Fitting a nanobody to a PilZ domain protein

The surface this nanobody covers is a patch of beta strands and neighbouring loops on a PilZ domain-containing protein from Sphingomonadaceae. It mixes hydrophobic side chains with charged and polar ones. Every structure and binding outcome here is computed, and none is measured.

The target sequence: MIEQTVPYALAAEEDRCAPRFDVHIPSILRPSGEAGFKVIVTNLSVAGFACDVVTGMRAGARCWLTLPGLSGLQAEIVWNNHGAVGGAFSNLINEAVLATIVARYRTGG

The starting nanobody: DVQLQASGGGSVQAGGSLRLSCVASQNLSDLDSIGWYRQVPGSQRERVALILDGKTSYAGSVEGRFTISRDNAKNSIYLQMNNLKPEDSAVYYCRASKYRFYWGQGTQVTVSS

Structure prediction before any mutation:
């Protein structure tokens, strides 16, 4: 067994220091090979997201997150906790793109 | 803005039941999500039940004992809590979302042994 942790899990934990923004973004989450469904992204950073969603997806599931105005972003589910899901993007979101999204959807509380 | 008013809390012995109500200031169909959360002092708010996109979800600790329901005509949701346990004691909040998240005032539920 390799003692090093899965790279995306390590990146997600280390990216906890990256700015995370509280947001309310109606979006589409699509498990790979399946139809997408409505979610509400509640937290967003360059490395990942959390969303409100009712789904049976488990950690490790590959998926695509489509934010308004963007092409789908490839991601993997990190945790699922009864109506909330956290995921890590396969590639970091460009900071300028993130800033534009956050400016539009950031919640004040 | 969405205004929410929660009520129906109280004290009950273990094994008992309570029904919480939450009235929204807008039609429920206009909201992106609505649900119930709870909090014990010193802890983060915990999701109890959520309605989103016509689907419902429950925390594992309450599944089978709690039922969320809605009455669109009264702009209300309810949380029927059966077989209550001391660990269900908390302040219960309703939360809705539309452009942002809105919280109701809490209602205390106390379950004694």
């Amino acid at each position: 067994m390799i003692e090093q942790t899965v790279p995306y899990a390590l990146a997600a934990e280390e990216d906890r220091c990256a700015p995370r923004f509280d947001v309310h973004i109606p979006s589409i989450l699509r498990p790979s090979g399946e139809a997408g469904f409505k979610v509400i992204v509640t937290n967003l950073s360059v490395a990942g997201f959390a969303c409100d969603v009712v789904t049976g997806m488990r950690a490790g599931a590959r998926c695509w997150l489509t934010l308004p105005g963007l092409s789908g972003l490839q991601a993997e589910i990190v945790w699922n906790n009864h109506g909330a899901v956290g995921g890590a993007f396969s590639n970091l979101i460009n900071e300028a793109v993130l800033a534009t999204i956050v400016a539009r959807y950031r919640t004040g509380g | 803005d969405v205004q929410l008013q929660a009520s129906g809390g109280g004290s009950v012995q273990a094994g008992g039941s309570l029904r919480l109500s939450c009235v929204a200031s807008q039609n429920l169909s206009d909201l992106d999500s609505i649900g119930w959360y709870r909090q014990v002092p010193g802890s983060q708010r915990e999701r109890v039940a959520l309605i989103l996109d016509g689907k419902t979800s429950y925390a594992g600790s309450v599944e089978g004992r709690f039922t969320i329901s809605r009455d669109n005509a009264k702009n209300s949701i309810y949380l029927q809590m059966n077989n209550l346990k001391p660990e269900d004691s908390a302040v219960y909040y309703c939360r809705a979302s539309k452009y942002r998240f809105y919280w109701g005032q809490g209602t205390q539920v106390t379950v004694s042994s």

Numbering runs sequentially along each chain, with no antibody scheme. The binder meets the target through its three CDR loops and framework residue R47, which forms a salt bridge with target D52 and a hydrogen bond to the backbone of target G83. Each step makes replacements in the template, meaning the best design so far, and is judged against it.

Is binding lower or higher after T56V+S57W? In the binder's CDR2, T56 grazes target V54, while S57 rests on V54 and hydrogen-bonds to the G83 backbone.

Prediction: Higher, and this becomes the template. V56 still only grazes the target, but W57 lies against V54, H82 and G83. The broad ring probably buries enough surface to outweigh the lost hydrogen bond and a lost contact between binder L50 and G83, though neither replacement is tested alone.

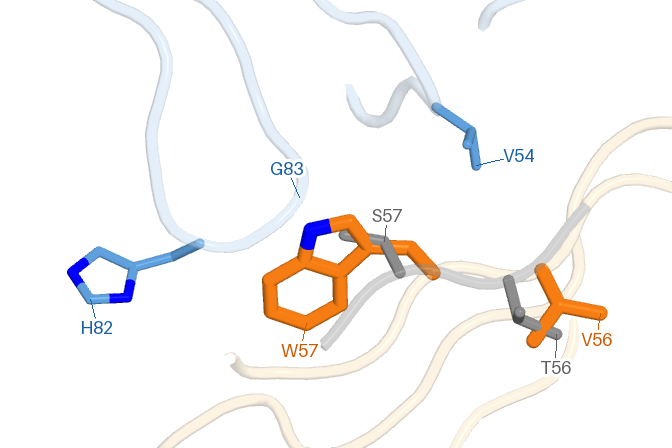
T56V+S57W near target V54, H82 and G83, with old side chains gray, new ones orange and target residues blue. Only one of the repeated predictions is pictured each time, with dashes for its possible hydrogen bonds; the text counts only contacts that most of the models share.

Does L52V+V56D+Y99F favour binding or disfavour it? Binder L52 sits against target I40 and D52, V56 brushes V54, and Y99 in CDR3 brushes H24 and T107.

Prediction: Strongly disfavours it. The binder has no reliable placement, so new contacts cannot be read. Valine may be too short to reach I40, and aspartate puts a charge near hydrophobic V54.

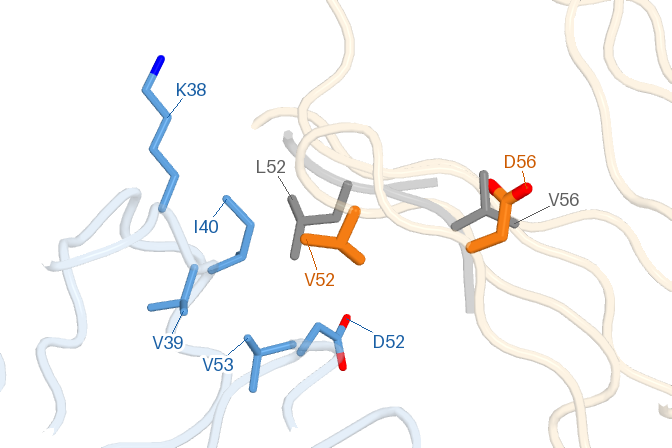
L52V+V56D with target K38, V39, I40 and D52.

Is D32E+I34M+K98L a stronger binder than the template? In CDR1, D32 touches target H24 and I40 and forms a salt bridge with K38, while I34 has no lasting contact. Binder K98 skims H24.

Prediction: No, far weaker, with no dependable pose. Glutamate keeps the charge but is longer, which might spoil the fit among those target residues. The other replacements could also be responsible.

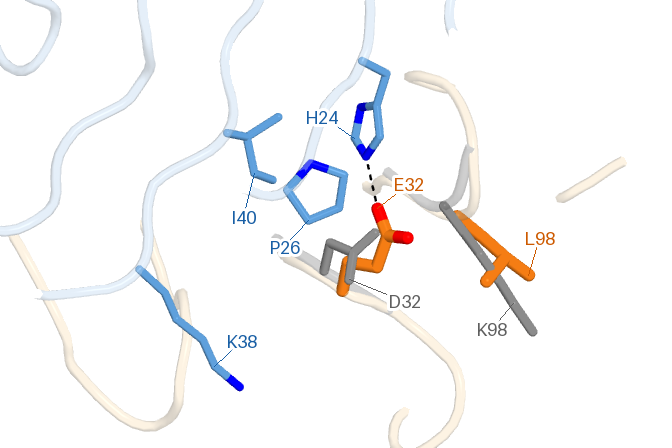
D32E+K98L with target H24, P26, K38 and I40.

Does binding go down after K98L+Y99G? Both binder residues lie at the edge of the interface, K98 skimming target H24 and Y99 skimming H24 and T107.

Prediction: Yes, it falls sharply. L98 and G99 still brush H24, and only the faint T107 contact disappears. So small a change in contacts does not explain the loss.

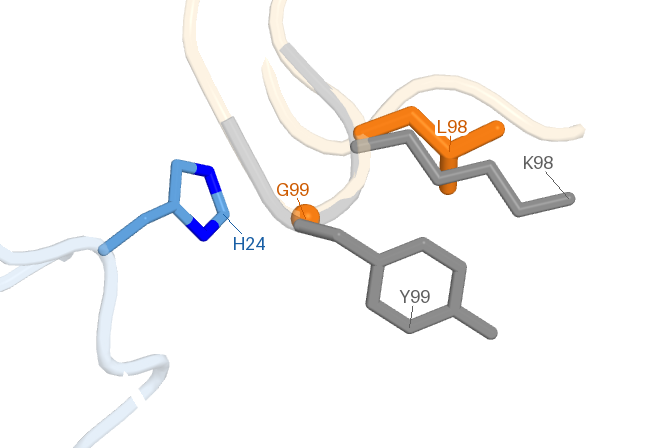
K98L+Y99G beside target H24.

Is binding lower or higher after D32P+V56L+R95F? Binder D32 lies by target H24 and I40 and pairs with K38, V56 grazes V54, and R95 in CDR3 forms a salt bridge with target D52.

Prediction: Much lower, and the complex is left uncertain. Neither proline nor phenylalanine can form a salt bridge, so losing both charge pairs is a plausible cause.

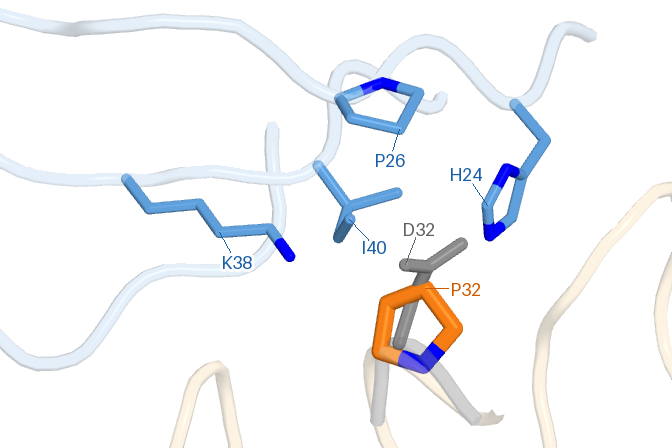
D32P overlaid on the template's pose, with target H24, K38 and I40.

Does L52M+Y99L+R100N favour binding or disfavour it? Binder L52 contacts target I40 and D52, Y99 lightly touches H24 and T107, and R100 leans on T107.

Prediction: Disfavours it heavily, with no trustworthy pose. Methionine is hydrophobic but may not reproduce leucine's branched shape, and the short asparagine may not reach T107.

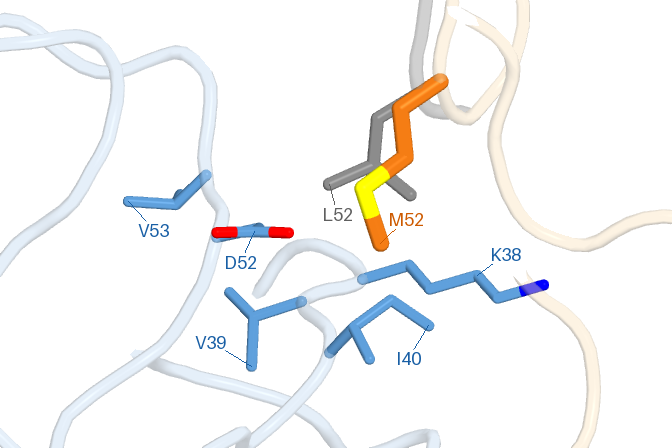
L52M overlaid on the template's pose, with target K38, I40 and D52.

Is S97F+F101T a stronger binder than the template? In CDR3, S97 nestles against target H24 and hydrogen-bonds to it, and F101 lies on H24 and T42.

Prediction: No, much weaker, and no clear binding position emerges. The pair likely disturbs both partners of H24, putting a bulky ring where a small hydroxyl fits and removing the ring that covers the histidine.

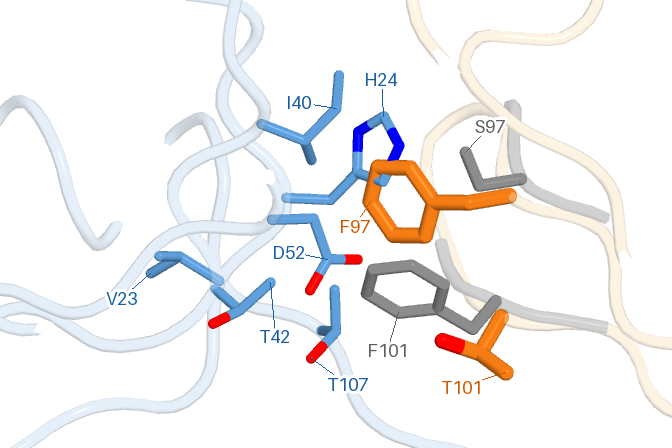
S97F+F101T overlaid on the template's pose, with target H24, I40 and T42.

Does binding go down after L52F+D53S? In CDR2, L52 meets target I40 and D52, and D53 rests against target K38.

Prediction: Yes, a long way, leaving no convincing pose. Phenylalanine may crowd the strand surface, while serine gives up a negative charge beside a lysine.

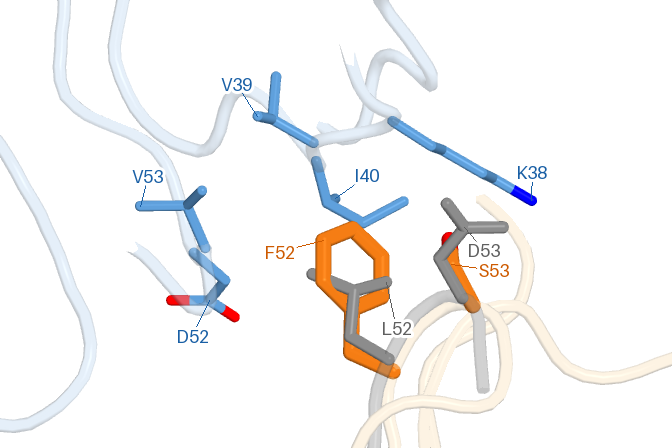
L52F+D53S overlaid on the template's pose, with target K38, I40 and D52.

Is binding lower or higher after K55W+F101L? Binder K55 lies along target V54, and F101 covers H24 and T42.

Prediction: Far lower, without a settled placement. Leucine lacks the flat face that may suit H24, and tryptophan may be too bulky for a spot held by a flexible lysine.

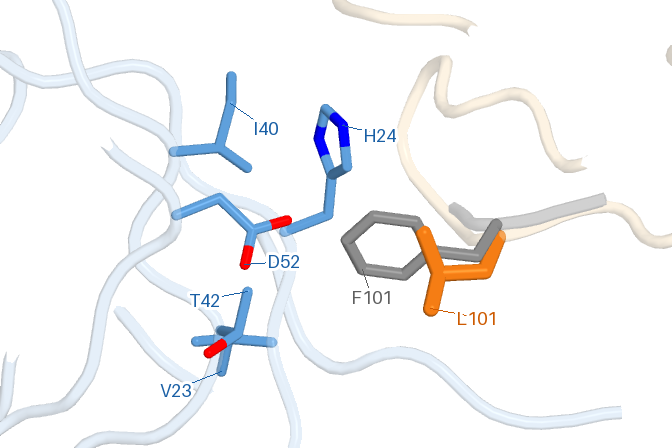
F101L overlaid on the template's pose, with target V23, H24 and T42.

Does V56F+W57N+Y99K favour binding or disfavour it? Binder V56 grazes target V54, W57 spans V54, H82 and G83, and Y99 brushes H24 and T107.

Prediction: Strongly disfavours it, and the pose is unreliable. Asparagine probably covers too little of the tryptophan's patch, and a new ring at binder position 56 does not appear to compensate.

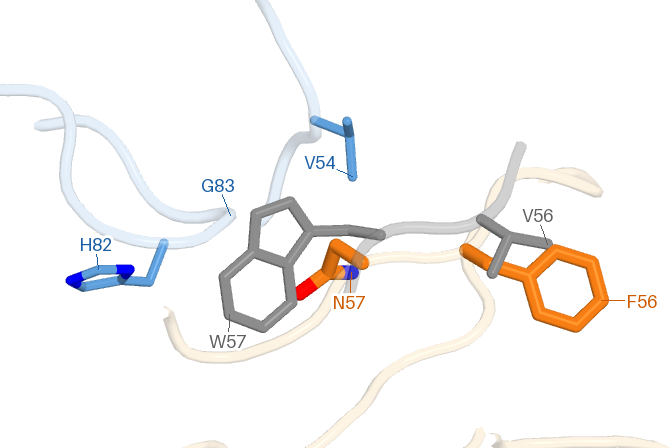
V56F+W57N with target V54, H82 and G83.

Is R95S+F101D a stronger binder than the template? Binder R95 pairs with the charge of target D52, and F101 sits on H24 and T42.

Prediction: No, far weaker, with no credible placement. The pair removes a positive charge and an aromatic ring, then adds a negative charge near acidic target D52, which may repel it.

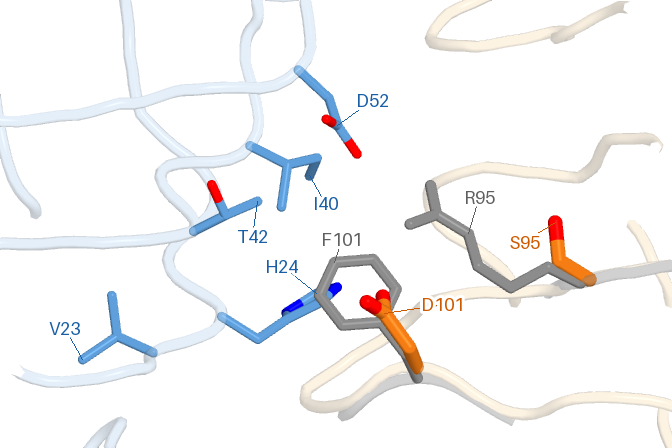
R95S+F101D overlaid on the template's pose, with target H24, T42 and D52.

Does binding go down after D53E+W57N? Binder D53 touches target K38, and W57 lies across V54, H82 and G83.

Prediction: Yes, steeply, and the binder's position is uncertain. Since glutamate preserves the charge, the lost tryptophan is the likelier cause, though the extra length at binder position 53 could matter too.

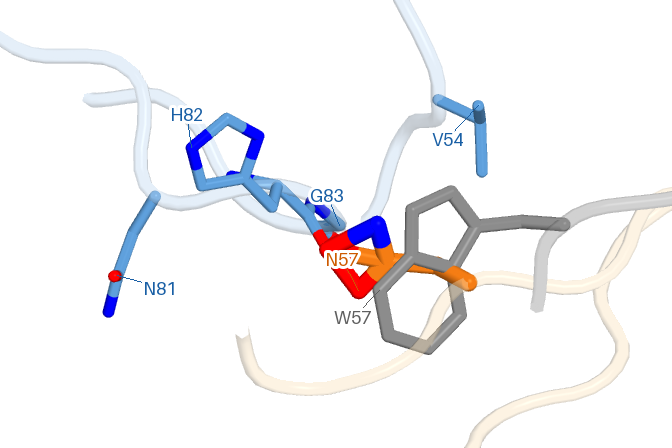
W57N with target V54, N81, H82 and G83.

Is binding lower or higher after I34M+Y99G+R100H? Binder I34 has no steady hold on the target, Y99 skims H24 and T107, and R100 rests on T107.

Prediction: Higher, and all three replacements join the template. M34 stays clear of the target, G99 keeps the light contacts and H100 still rests on T107, so these contacts do not explain the gain. Elsewhere in the new model, binder L52 also reaches target K38, V39 and V54, while D32 keeps only H24, suggesting a subtle reseating. I34M and Y99G each appeared in a much weaker variant earlier, so their effects may depend on what accompanies them.

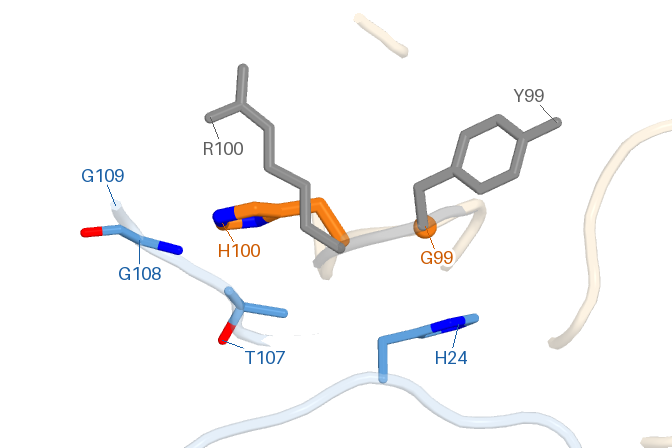
Y99G+R100H with target H24, T107 and G108.

Does S33V+L52W+D53Q favour binding or disfavour it? Binder S33 grazes target I40, L52 sits among K38, V39, I40, D52 and V54, and D53 touches K38.

Prediction: Disfavours it greatly, with no dependable pose. Tryptophan is probably too large for so enclosed a position, and glutamine removes the charge next to K38.

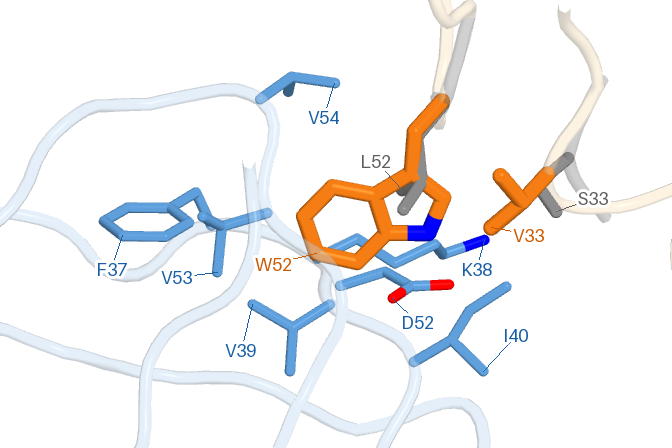
S33V+L52W overlaid on the template's pose, with target K38, V39, I40, D52 and V54.

Is L50Y+S97P+G99V a stronger binder than the template? Binder L50 now leans on target V54, S97 hydrogen-bonds to H24, and G99 brushes H24 and T107.

Prediction: No, much weaker, and no placement is convincing. Proline cannot supply serine's hydrogen bond and may reshape CDR3, while tyrosine may crowd V54.

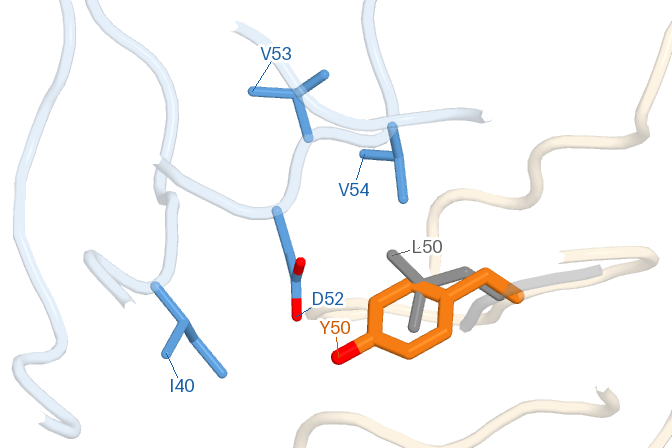
L50Y overlaid on the template's pose, with target I40, D52 and V54.

Does binding go down after D32E+V56I+W57G? Binder D32 contacts target H24, V56 skims V54, and W57 covers V54, H82 and G83.

Prediction: Yes, sharply, and the complex is poorly defined. Glycine leaves no side chain to cover the tryptophan's patch, a likely cause, although D32E also featured in an earlier loss.

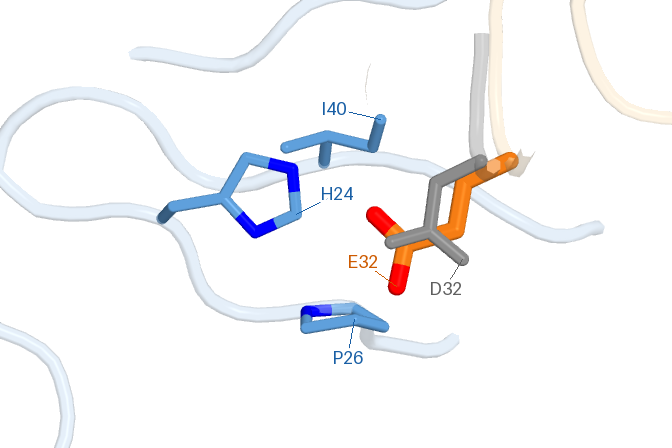
D32E with target H24, P26 and I40.

The best design overall comes from step 13 and carries I34M+T56V+S57W+Y99G+R100H. It is predicted to bind far better than the starting nanobody, with moderate confidence in the modelled interface.

Its sequence: DVQLQASGGGSVQAGGSLRLSCVASQNLSDLDSMGWYRQVPGSQRERVALILDGKVWYAGSVEGRFTISRDNAKNSIYLQMNNLKPEDSAVYYCRASKGHFYWGQGTQVTVSS

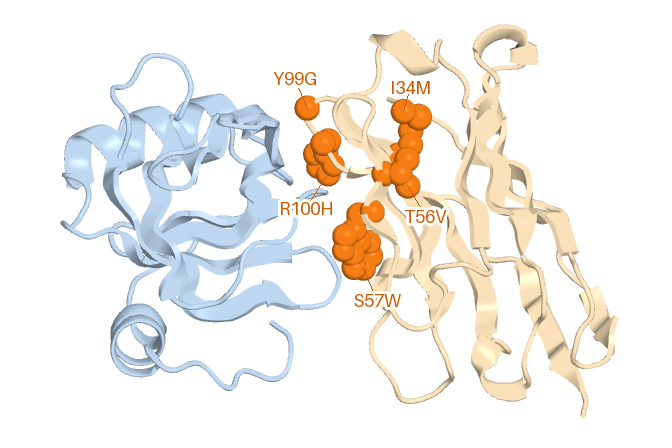
The whole final complex, with the target pale blue, the binder pale orange and side chains that differ from the start as orange spheres.

What does this target want? Every step changes several residues at once, so the preferences are inferences. The predictions favour a broad aromatic side chain, here tryptophan, at binder position 57 over target V54, H82 and G83. On the strands around target I40 they favour leucine at binder position 52, since variants with valine, methionine, phenylalanine or tryptophan there all fare badly. Binder L50 and K55 add cover for target V54.

The predictions also favour keeping binder R95 paired with target D52, alongside the untested R47, and short acidic residues at binder positions 32 and 53, by target H24 and K38 respectively. Around target H24 they favour a small hydrogen-bonding serine at binder position 97 and an aromatic ring at 101, with histidine at 100 accommodated against target T107.

The changes to avoid, on these predictions, are shrinking binder W57, reshaping L52, removing the charge of R95, and giving up the hydroxyl of S97 or the ring of F101. Even lightly touching positions such as binder 98 and 99 deserve care, because changing them together can cost a great deal of predicted binding.